Student: The target is a Ferritin/DPS domain-containing protein from Planctomycetia.

Target sequence: MNNTIDILNRILGIHNASLVAYIKYAEPWVAHGQEEAMALVKDAIEDQERSVKMLGERILDLGGIVQPGAFPLTFTSFHDVSLDYLLNLLLVTQQDDINVIQQCVDSLEADTRDRAIAEEILGNAQAHLETFQEIVAGEAADA

Starting binder: MNEKEKQLVSIAGERMVGILNFSPDLKPYREKILKLYSEGKTLDAIEIFLEALVKDPEKYGGQIDFFSLHIKQLERSSEGTDYSKLRDILKKGQ

Backbone model:
Amino acid sequence: MNNTIDILNRILGIHNASLVAYIKYAEPWVAHGQEEAMALVKDAIEDQERSVKMLGERILDLGGIVQPGAFPLTFTSFHDVSLDYLLNLLLVTQQDDINVIQQCVDSLEADTRDRAIAEEILGNAQAHLETFQEIVAGEAADA
Amino acid sequence: MNEKEKQLVSIAGERMVGILNFSPDLKPYREKILKLYSEGKTLDAIEIFLEALVKDPEKYGGQIDFFSLHIKQLERSSEGTDYSKLRDILKKGQ
Repeated sequence: MNNTIDILNRILGIHNASLVAYIKYAEPWVAHGQEEAMALVKDAIEDQERSVKMLGERILDLGGIVQPGAFPLTFTSFHDVSLDYLLNLLLVTQQDDINVIQQCVDSLEADTRDRAIAEEILGNAQAHLETFQEIVAGEAADA
Repeated sequence: MNEKEKQLVSIAGERMVGILNFSPDLKPYREKILKLYSEGKTLDAIEIFLEALVKDPEKYGGQIDFFSLHIKQLERSSEGTDYSKLRDILKKGQ
């Protein structure tokens, strides 16, 4: 029970402290023709906010305390950068986050609601990475 | 306040300070909020902070939802402290 709450809080903290989430605070320079790419990034932010809400509500239902995490101080270096710079960094940071989320899913007991919630969130994070990869691949082809 | 309430208020205060550090549009409120926080008046600081957040729900909607979860848990844990004012502020941004 307490282990489940800790695992759900770890996933929640990854989302709340992710580079994707930080983009609201450090919106990049968006070049002409990149407006759709930025919109897709904002859609991923909204998906992450829905995941945080779902995790928070479940943690409360389990009697836990929601632990929000904190942005790394190094993120303050990402103000005034291009969208291309952030997208290439997101390919790495999102994969790192996915690896930790996968470990969290694997630690939850099979055939439980909490594992099903974590698996859905993992799937969303994987889809966001694929979106970022497609944007970067498309921009490289157009360069 | 009981120990659970103290822990929840502390977590909320730390989150508030973190958001202030990364939100230049909250600069007009920062000095007052941080003064109250340094004086141990964390709930008073949170009140001013939440009033500022709800002015821009498109930007801060995720944080408004997050603080709503925290206030909900404070209300469930309360031994007499009235959190309804904070809850009502948050409803303005939902």

Tutor: All structures and binding changes here are computed predictions, not measurements.

Student: The first design changes the binder's phenylalanine 22 to lysine and glutamine 63 to isoleucine. How does it fare?

Tutor: Predicted affinity is much lower, so the starting binder remains the incumbent, our best so far. Its Phe22, in helix 1, rests against the target's Tyr22, Phe71 and Thr76, while Gln63, in helix 4, grazes target Tyr25. The variant cannot be placed reliably. A charge may suit that aromatic patch poorly, but either mutation could be responsible.

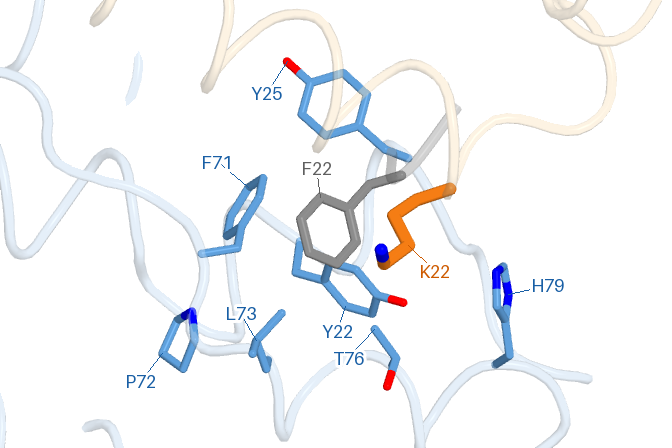
Phenylalanine 22 to lysine, with the old side chain gray, the new one orange, and target residues including Tyr22, Phe71 and Thr76 blue. The close-ups each come from a single predicted structure, whose polar contacts are dashed; the description keeps to bonds found in a majority of the models.

Student: What about glycine 62 to serine with aspartate 65 to serine?

Tutor: That pair has lower predicted affinity and is dropped. In the incumbent's helix 4, Gly62 just reaches target Glu49, and Asp65 just reaches target Lys53. Serine could remove a weak attraction to that lysine, though the new binding arrangement is too uncertain to tell.

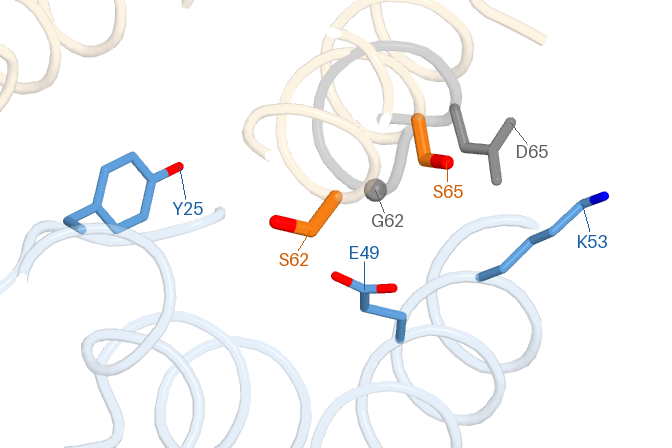
Glycine 62 to serine and aspartate 65 to serine, near target Tyr25, Glu49 and Lys53.

Student: And phenylalanine 66 to glutamine with histidine 70 to tyrosine?

Tutor: Predicted affinity is about the same, so the incumbent stays. In helix 4, Phe66 lies against target Val66 and Pro68, whereas glutamine only brushes Leu12, Asn16, Val52 and Pro68. Binder Tyr70 keeps the histidine's contact with Val66 and adds Pro68, so one ring may make up for the loss of another.

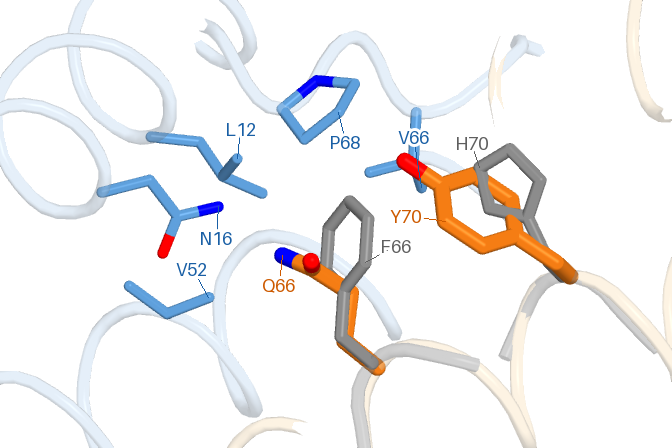
Phenylalanine 66 to glutamine and histidine 70 to tyrosine, with target Val52, Val66 and Pro68.

Student: What does leucine 8 to phenylalanine do?

Tutor: It leaves predicted affinity far lower, and leucine is retained. Leu8, in helix 1, meets the target's Ile65. Phenylalanine is also hydrophobic, but its rigid ring may be too large there. That is an inference, since the variant has no dependable modelled position.

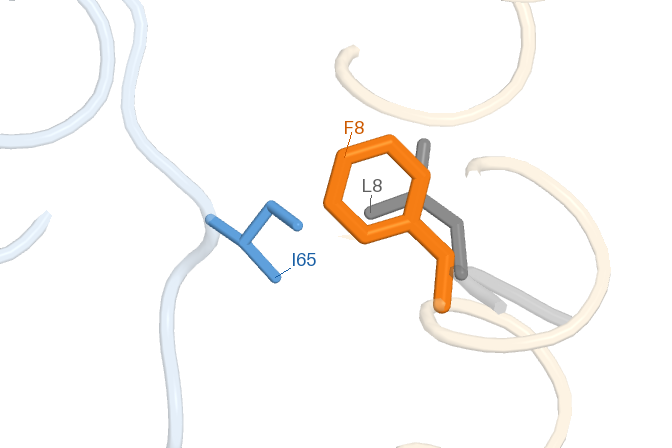
Leucine 8 to phenylalanine, beside target Ile65.

Student: How about isoleucine 19 to methionine plus glutamine 73 to glutamate?

Tutor: Predicted affinity is much lower, and neither is kept. Ile19, in helix 1, skims target Tyr25. Gln73, in helix 4, leans on target Leu60 and hydrogen-bonds to the backbone of Gly64. Glutamate adds a charge and cannot donate a hydrogen bond as glutamine can, which might matter, but the modelled complex is unreliable and methionine may contribute.

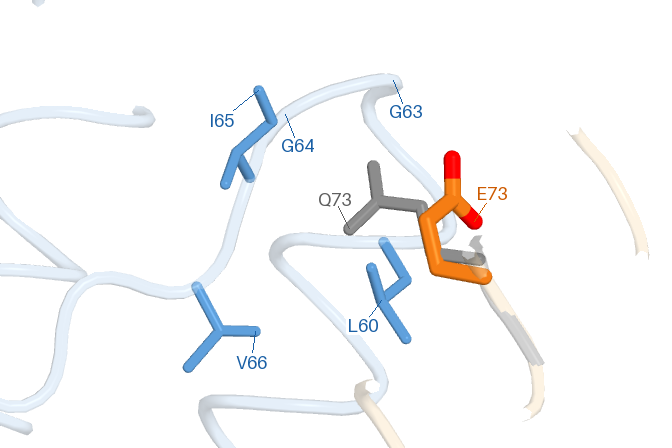
Glutamine 73 to glutamate, near target Leu60 and Gly64.

Student: Suppose we take phenylalanine 22 to histidine and lysine 59 to asparagine.

Tutor: Then predicted affinity is lower, and the incumbent holds. Histidine offers a more polar ring to target Tyr22 and Phe71, perhaps a poorer match. Lys59, in helix 4, hydrogen-bonds to target Lys24 through its backbone, which asparagine could also do in principle. Without a trustworthy placement, the cause stays open.

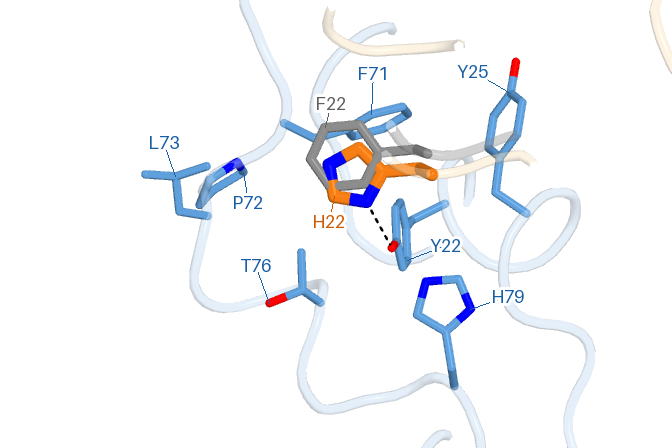
Phenylalanine 22 to histidine, among target Tyr22, Phe71 and Thr76.

Student: What happens with arginine 15 to glutamine and phenylalanine 22 to isoleucine?

Tutor: Predicted affinity is much higher, and this design becomes the incumbent. In helix 1, Gln15 still meets target Pro68 but lacks arginine's hydrogen bond to the Gly69 backbone. Ile22 keeps target Tyr22 and Phe71 and trades Thr76 for Tyr25. The binder's Ile19, Lys59 and Tyr60 also settle against Tyr25. A smaller side chain at 22 may let the binder close around that ring, although the two mutations share the credit.

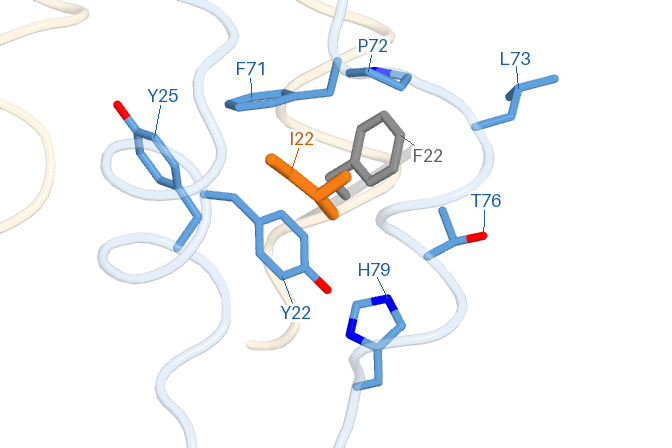
Phenylalanine 22 to isoleucine, with target Tyr22, Tyr25 and Phe71.

Student: From there, what of isoleucine 22 to glutamate with aspartate 65 to alanine?

Tutor: Far lower predicted affinity rules that pair out. Glutamate brings a charge to where Ile22 meets the target's aromatic rings, and alanine removes the acidic side chain now resting on target Lys53. Both are plausible costs, but no convincing bound structure emerges.

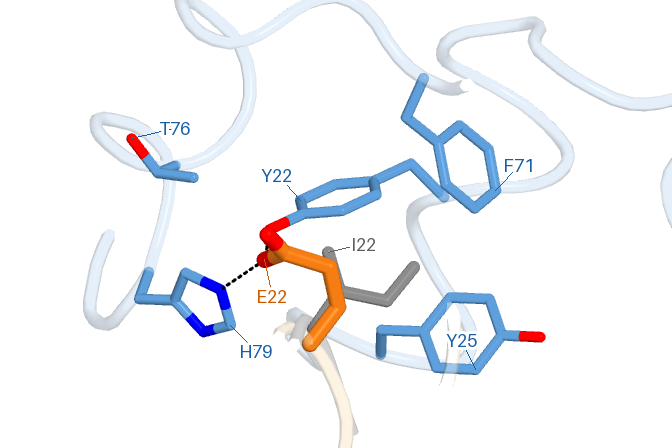
Isoleucine 22 to glutamate, near target Tyr22, Tyr25 and Phe71.

Student: And isoleucine 89 to leucine?

Tutor: Predicted affinity is essentially unchanged, so isoleucine stays. This position is in helix 5, and neither side chain touches the target consistently. Elsewhere, binder Pro24 reaches target His79 and binder Lys59 hydrogen-bonds to the backbone of target Tyr25, without evident benefit.

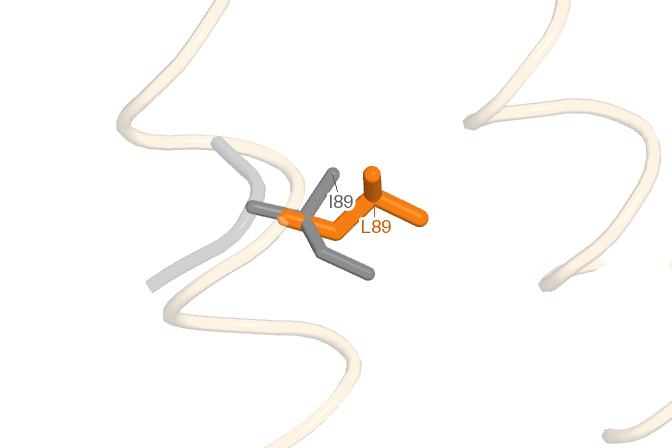
Isoleucine 89 to leucine, with no target residue close enough to draw.

Student: What does isoleucine 22 to tryptophan give?

Tutor: A much lower predicted affinity, so Ile22 remains. Tryptophan contacts target Tyr22, Phe71 and Thr76, as phenylalanine does, and gives up Tyr25. The binder's Ile19 and Gln63 lose their packing against Tyr25 too. This single mutation suggests that a bulky ring holds the neighbouring binder surface away from that tyrosine.

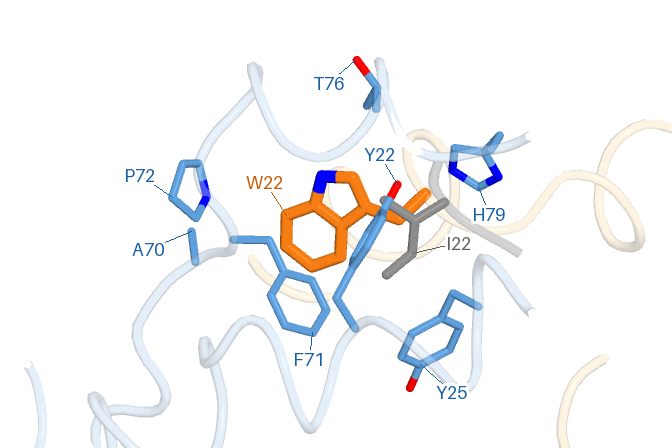
Isoleucine 22 to tryptophan, among target Tyr22, Tyr25, Phe71 and Thr76.

Student: How does glutamine 15 to valine do alongside phenylalanine 66 to tyrosine?

Tutor: Predicted affinity is far lower, and both are discarded. Val15 still meets target Pro68, and Tyr66 still meets target Val66 and Pro68, while binder Gln63 slips off Tyr25. Burying tyrosine's hydroxyl could be costly, but such similar contacts do little to explain so large a drop.

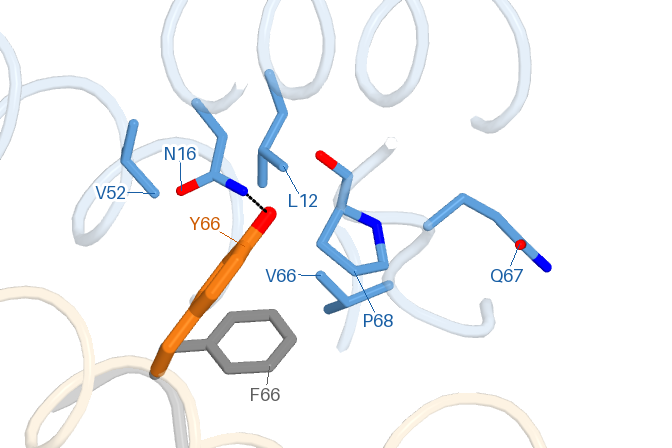
Phenylalanine 66 to tyrosine, beside target Val66 and Pro68.

Student: What about glutamine 15 to tyrosine with glutamine 73 to isoleucine?

Tutor: This design's predicted affinity is much lower, leaving the incumbent in place. Tyrosine might crowd target Pro68, and isoleucine's side chain cannot replace the hydrogen bond to target Gly64. These are guesses, because the way the variant sits is unresolved.

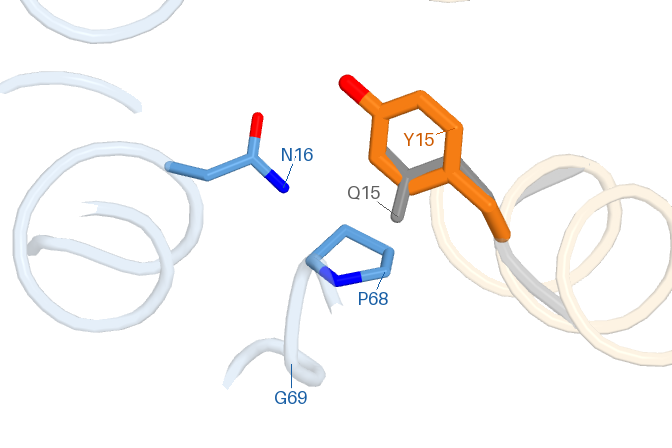
Glutamine 15 to tyrosine, laid onto the earlier design's pose, with target Asn16, Pro68 and Gly69.

Student: And phenylalanine 66 to leucine?

Tutor: Predicted affinity is much higher, making this the new incumbent. Leu66 sits against target Val52, where the ring sat against Val66 and Pro68. Binder His70 gains contact with target Val66, while Ile19 loses Tyr25. The gain belongs to this one mutation. Leucine probably fits because it is compact and nonpolar: glutamine makes only glancing contacts here, and the aromatic rings lie elsewhere.

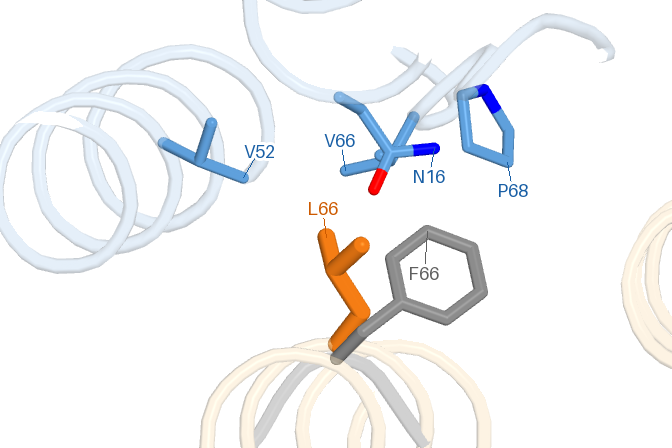
Phenylalanine 66 to leucine, with target Asn16, Val52, Val66 and Pro68.

Student: What comes of leucine 8 to valine with leucine 20 to valine?

Tutor: Higher predicted affinity, so both helix 1 mutations are carried forward. Val8 still touches target Ile65, and neither residue at 20 has a lasting target contact. Binder Ile11 shifts from target Pro68 to Gln67, Leu66 gains target Asn16, and Gln73 loses its hydrogen bond to Gly64. Smaller side chains may let the helices settle differently, but neither mutation is tested alone.

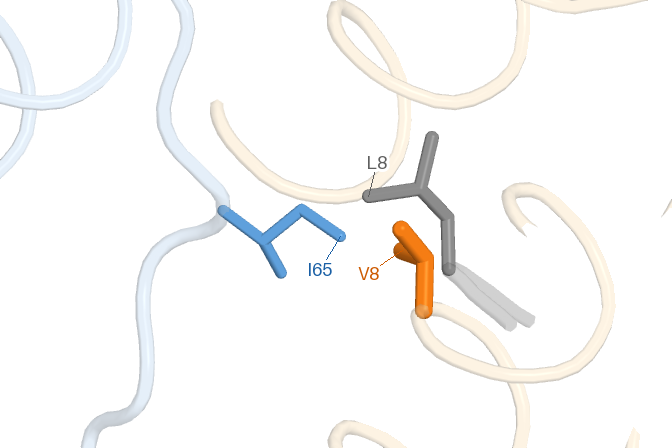
Leucine 8 to valine, beside target Ile65.

Student: How does serine 23 to aspartate compare?

Tutor: It is about level in predicted affinity and is not adopted. In this binder loop, aspartate lies against target Tyr25, which serine only grazes. Other contacts are exchanged: binder Ile19 moves from target Phe71 to Tyr25, for instance, while Lys59 shifts its packing from Tyr25 to Lys24. The gains and losses may cancel.

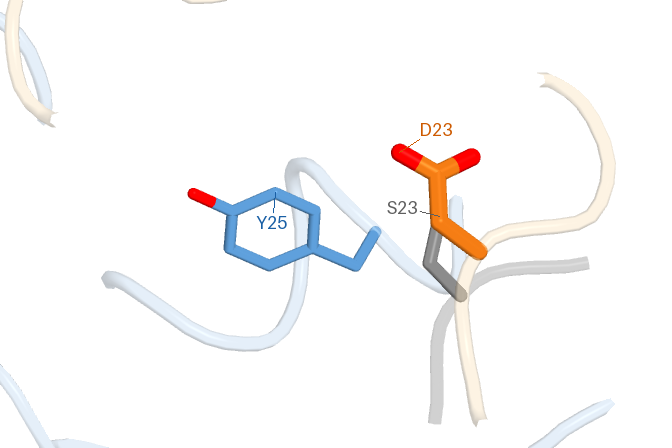
Serine 23 to aspartate, next to target Tyr25.

Student: What about isoleucine 11 to arginine?

Tutor: Predicted affinity hardly moves, and the incumbent stands. Both side chains reach from helix 1 to target Gln67, though binder Gln73 loses touch with Leu60 in the variant. Arginine's long stem may supply the packing while its charge stays in water.

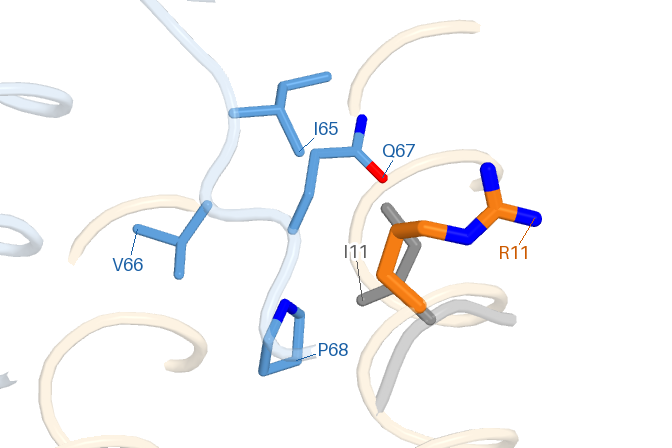
Isoleucine 11 to arginine, near target Ile65, Gln67 and Pro68.

Student: And asparagine 21 to lysine?

Tutor: With predicted affinity much the same, asparagine stays. Asn21, in helix 1, only skims target Thr76 and His79, and lysine makes no persistent contact. Among the shifts elsewhere, binder Lys72 gains target Leu60 and Leu66 loses Asn16. Position 21 appears peripheral.

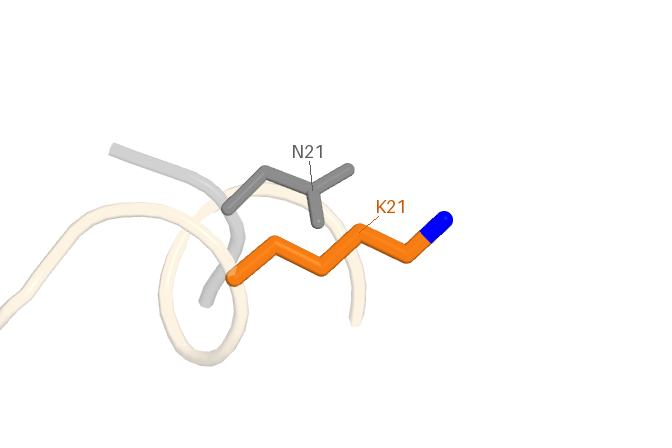
Asparagine 21 to lysine, with no target residue near enough to show.

Student: What happens with isoleucine 22 to glycine and serine 23 to aspartate together?

Tutor: Predicted affinity is roughly unchanged, so the incumbent is kept. Glycine gives up the packing against target Tyr22, Tyr25 and Phe71, but preserves the hydrogen bond that the backbone of Ile22 makes to target His79. Asp23 meets Tyr25, and binder Asp65 forms a salt bridge with target Lys53, which may compensate. A hydrophobic side chain at 22 is evidently dispensable in this setting.

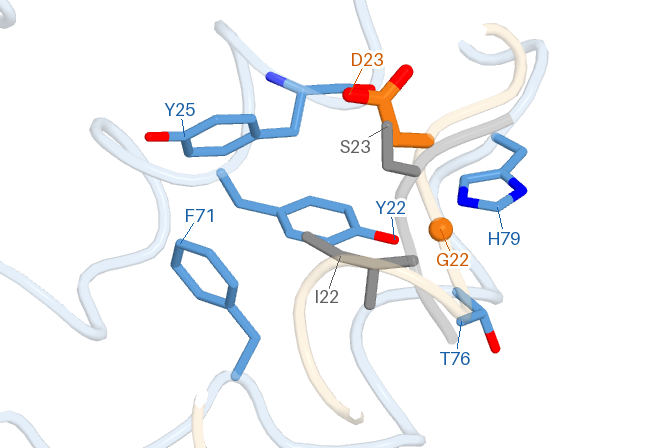
Isoleucine 22 to glycine and serine 23 to aspartate, with target Tyr22, Tyr25, Phe71 and His79.

Student: How does glutamine 73 to tryptophan fare?

Tutor: Its predicted affinity is similar, and glutamine remains. Tryptophan keeps target Leu60 and extends to Ile65, but the binder's Lys4 and Gln7 lose their contacts with Ile65. The ring may simply take over surface that helix 1 already covers, and additions such as the Asp65 salt bridge bring no net gain.

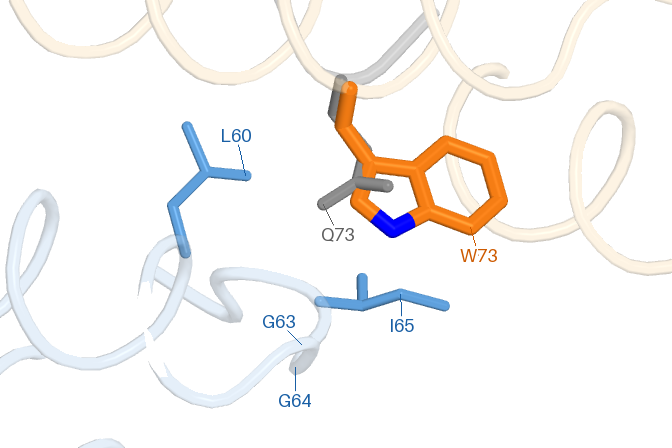
Glutamine 73 to tryptophan, beside target Leu60 and Ile65.

Student: Which design is best overall?

Tutor: The incumbent, which combines leucine 8 to valine, arginine 15 to glutamine, leucine 20 to valine, phenylalanine 22 to isoleucine and phenylalanine 66 to leucine. Its predicted affinity is much higher than the starting binder's, and its interface is modelled with confidence.

Final sequence: MNEKEKQVVSIAGEQMVGIVNISPDLKPYREKILKLYSEGKTLDAIEIFLEALVKDPEKYGGQIDLFSLHIKQLERSSEGTDYSKLRDILKKGQ

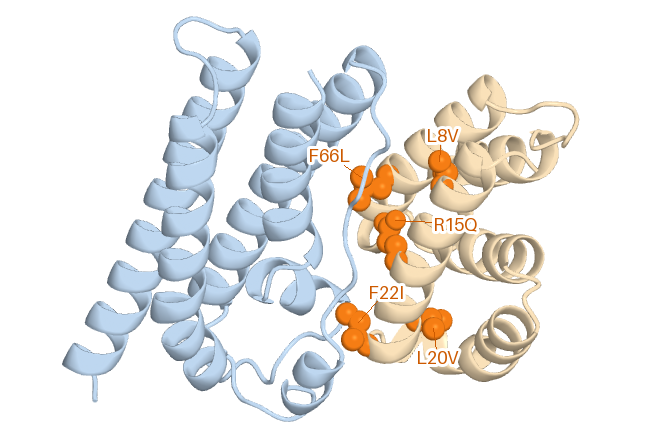
The whole final complex, with the target pale blue, the binder pale orange and the side chains that differ from the start as orange spheres.

Student: So what does this target want from a binder?

Tutor: The predictions favor compact side chains on helices 1 and 4. The clearest case is leucine at 66, against target Val52 and Asn16. Isoleucine suits 22, among target Tyr22, Tyr25 and Phe71, though glycine is tolerated alongside Asp23. Valine at 8, on target Ile65, and glutamine at 15, on Pro68, each belong to a favored pair of mutations.

Target Tyr25 appears central, surrounded by the binder's Ile22, Lys59, Tyr60 and Gln63, whose amide hydrogen-bonds to it and to Asn16. Further along helix 4, Asp65 meets target Lys53, Leu69 and Gln73 cover Leu60, and His70 covers Val66 and Pro68.

The predictions argue against phenylalanine at 8 and tryptophan at 22. Less certainly, since the evidence comes from paired mutations, they also disfavor a charge at 22, tyrosine at 66, valine or tyrosine at 15, and glutamate or isoleucine at 73. On this surface, they reward a close fit more than added bulk.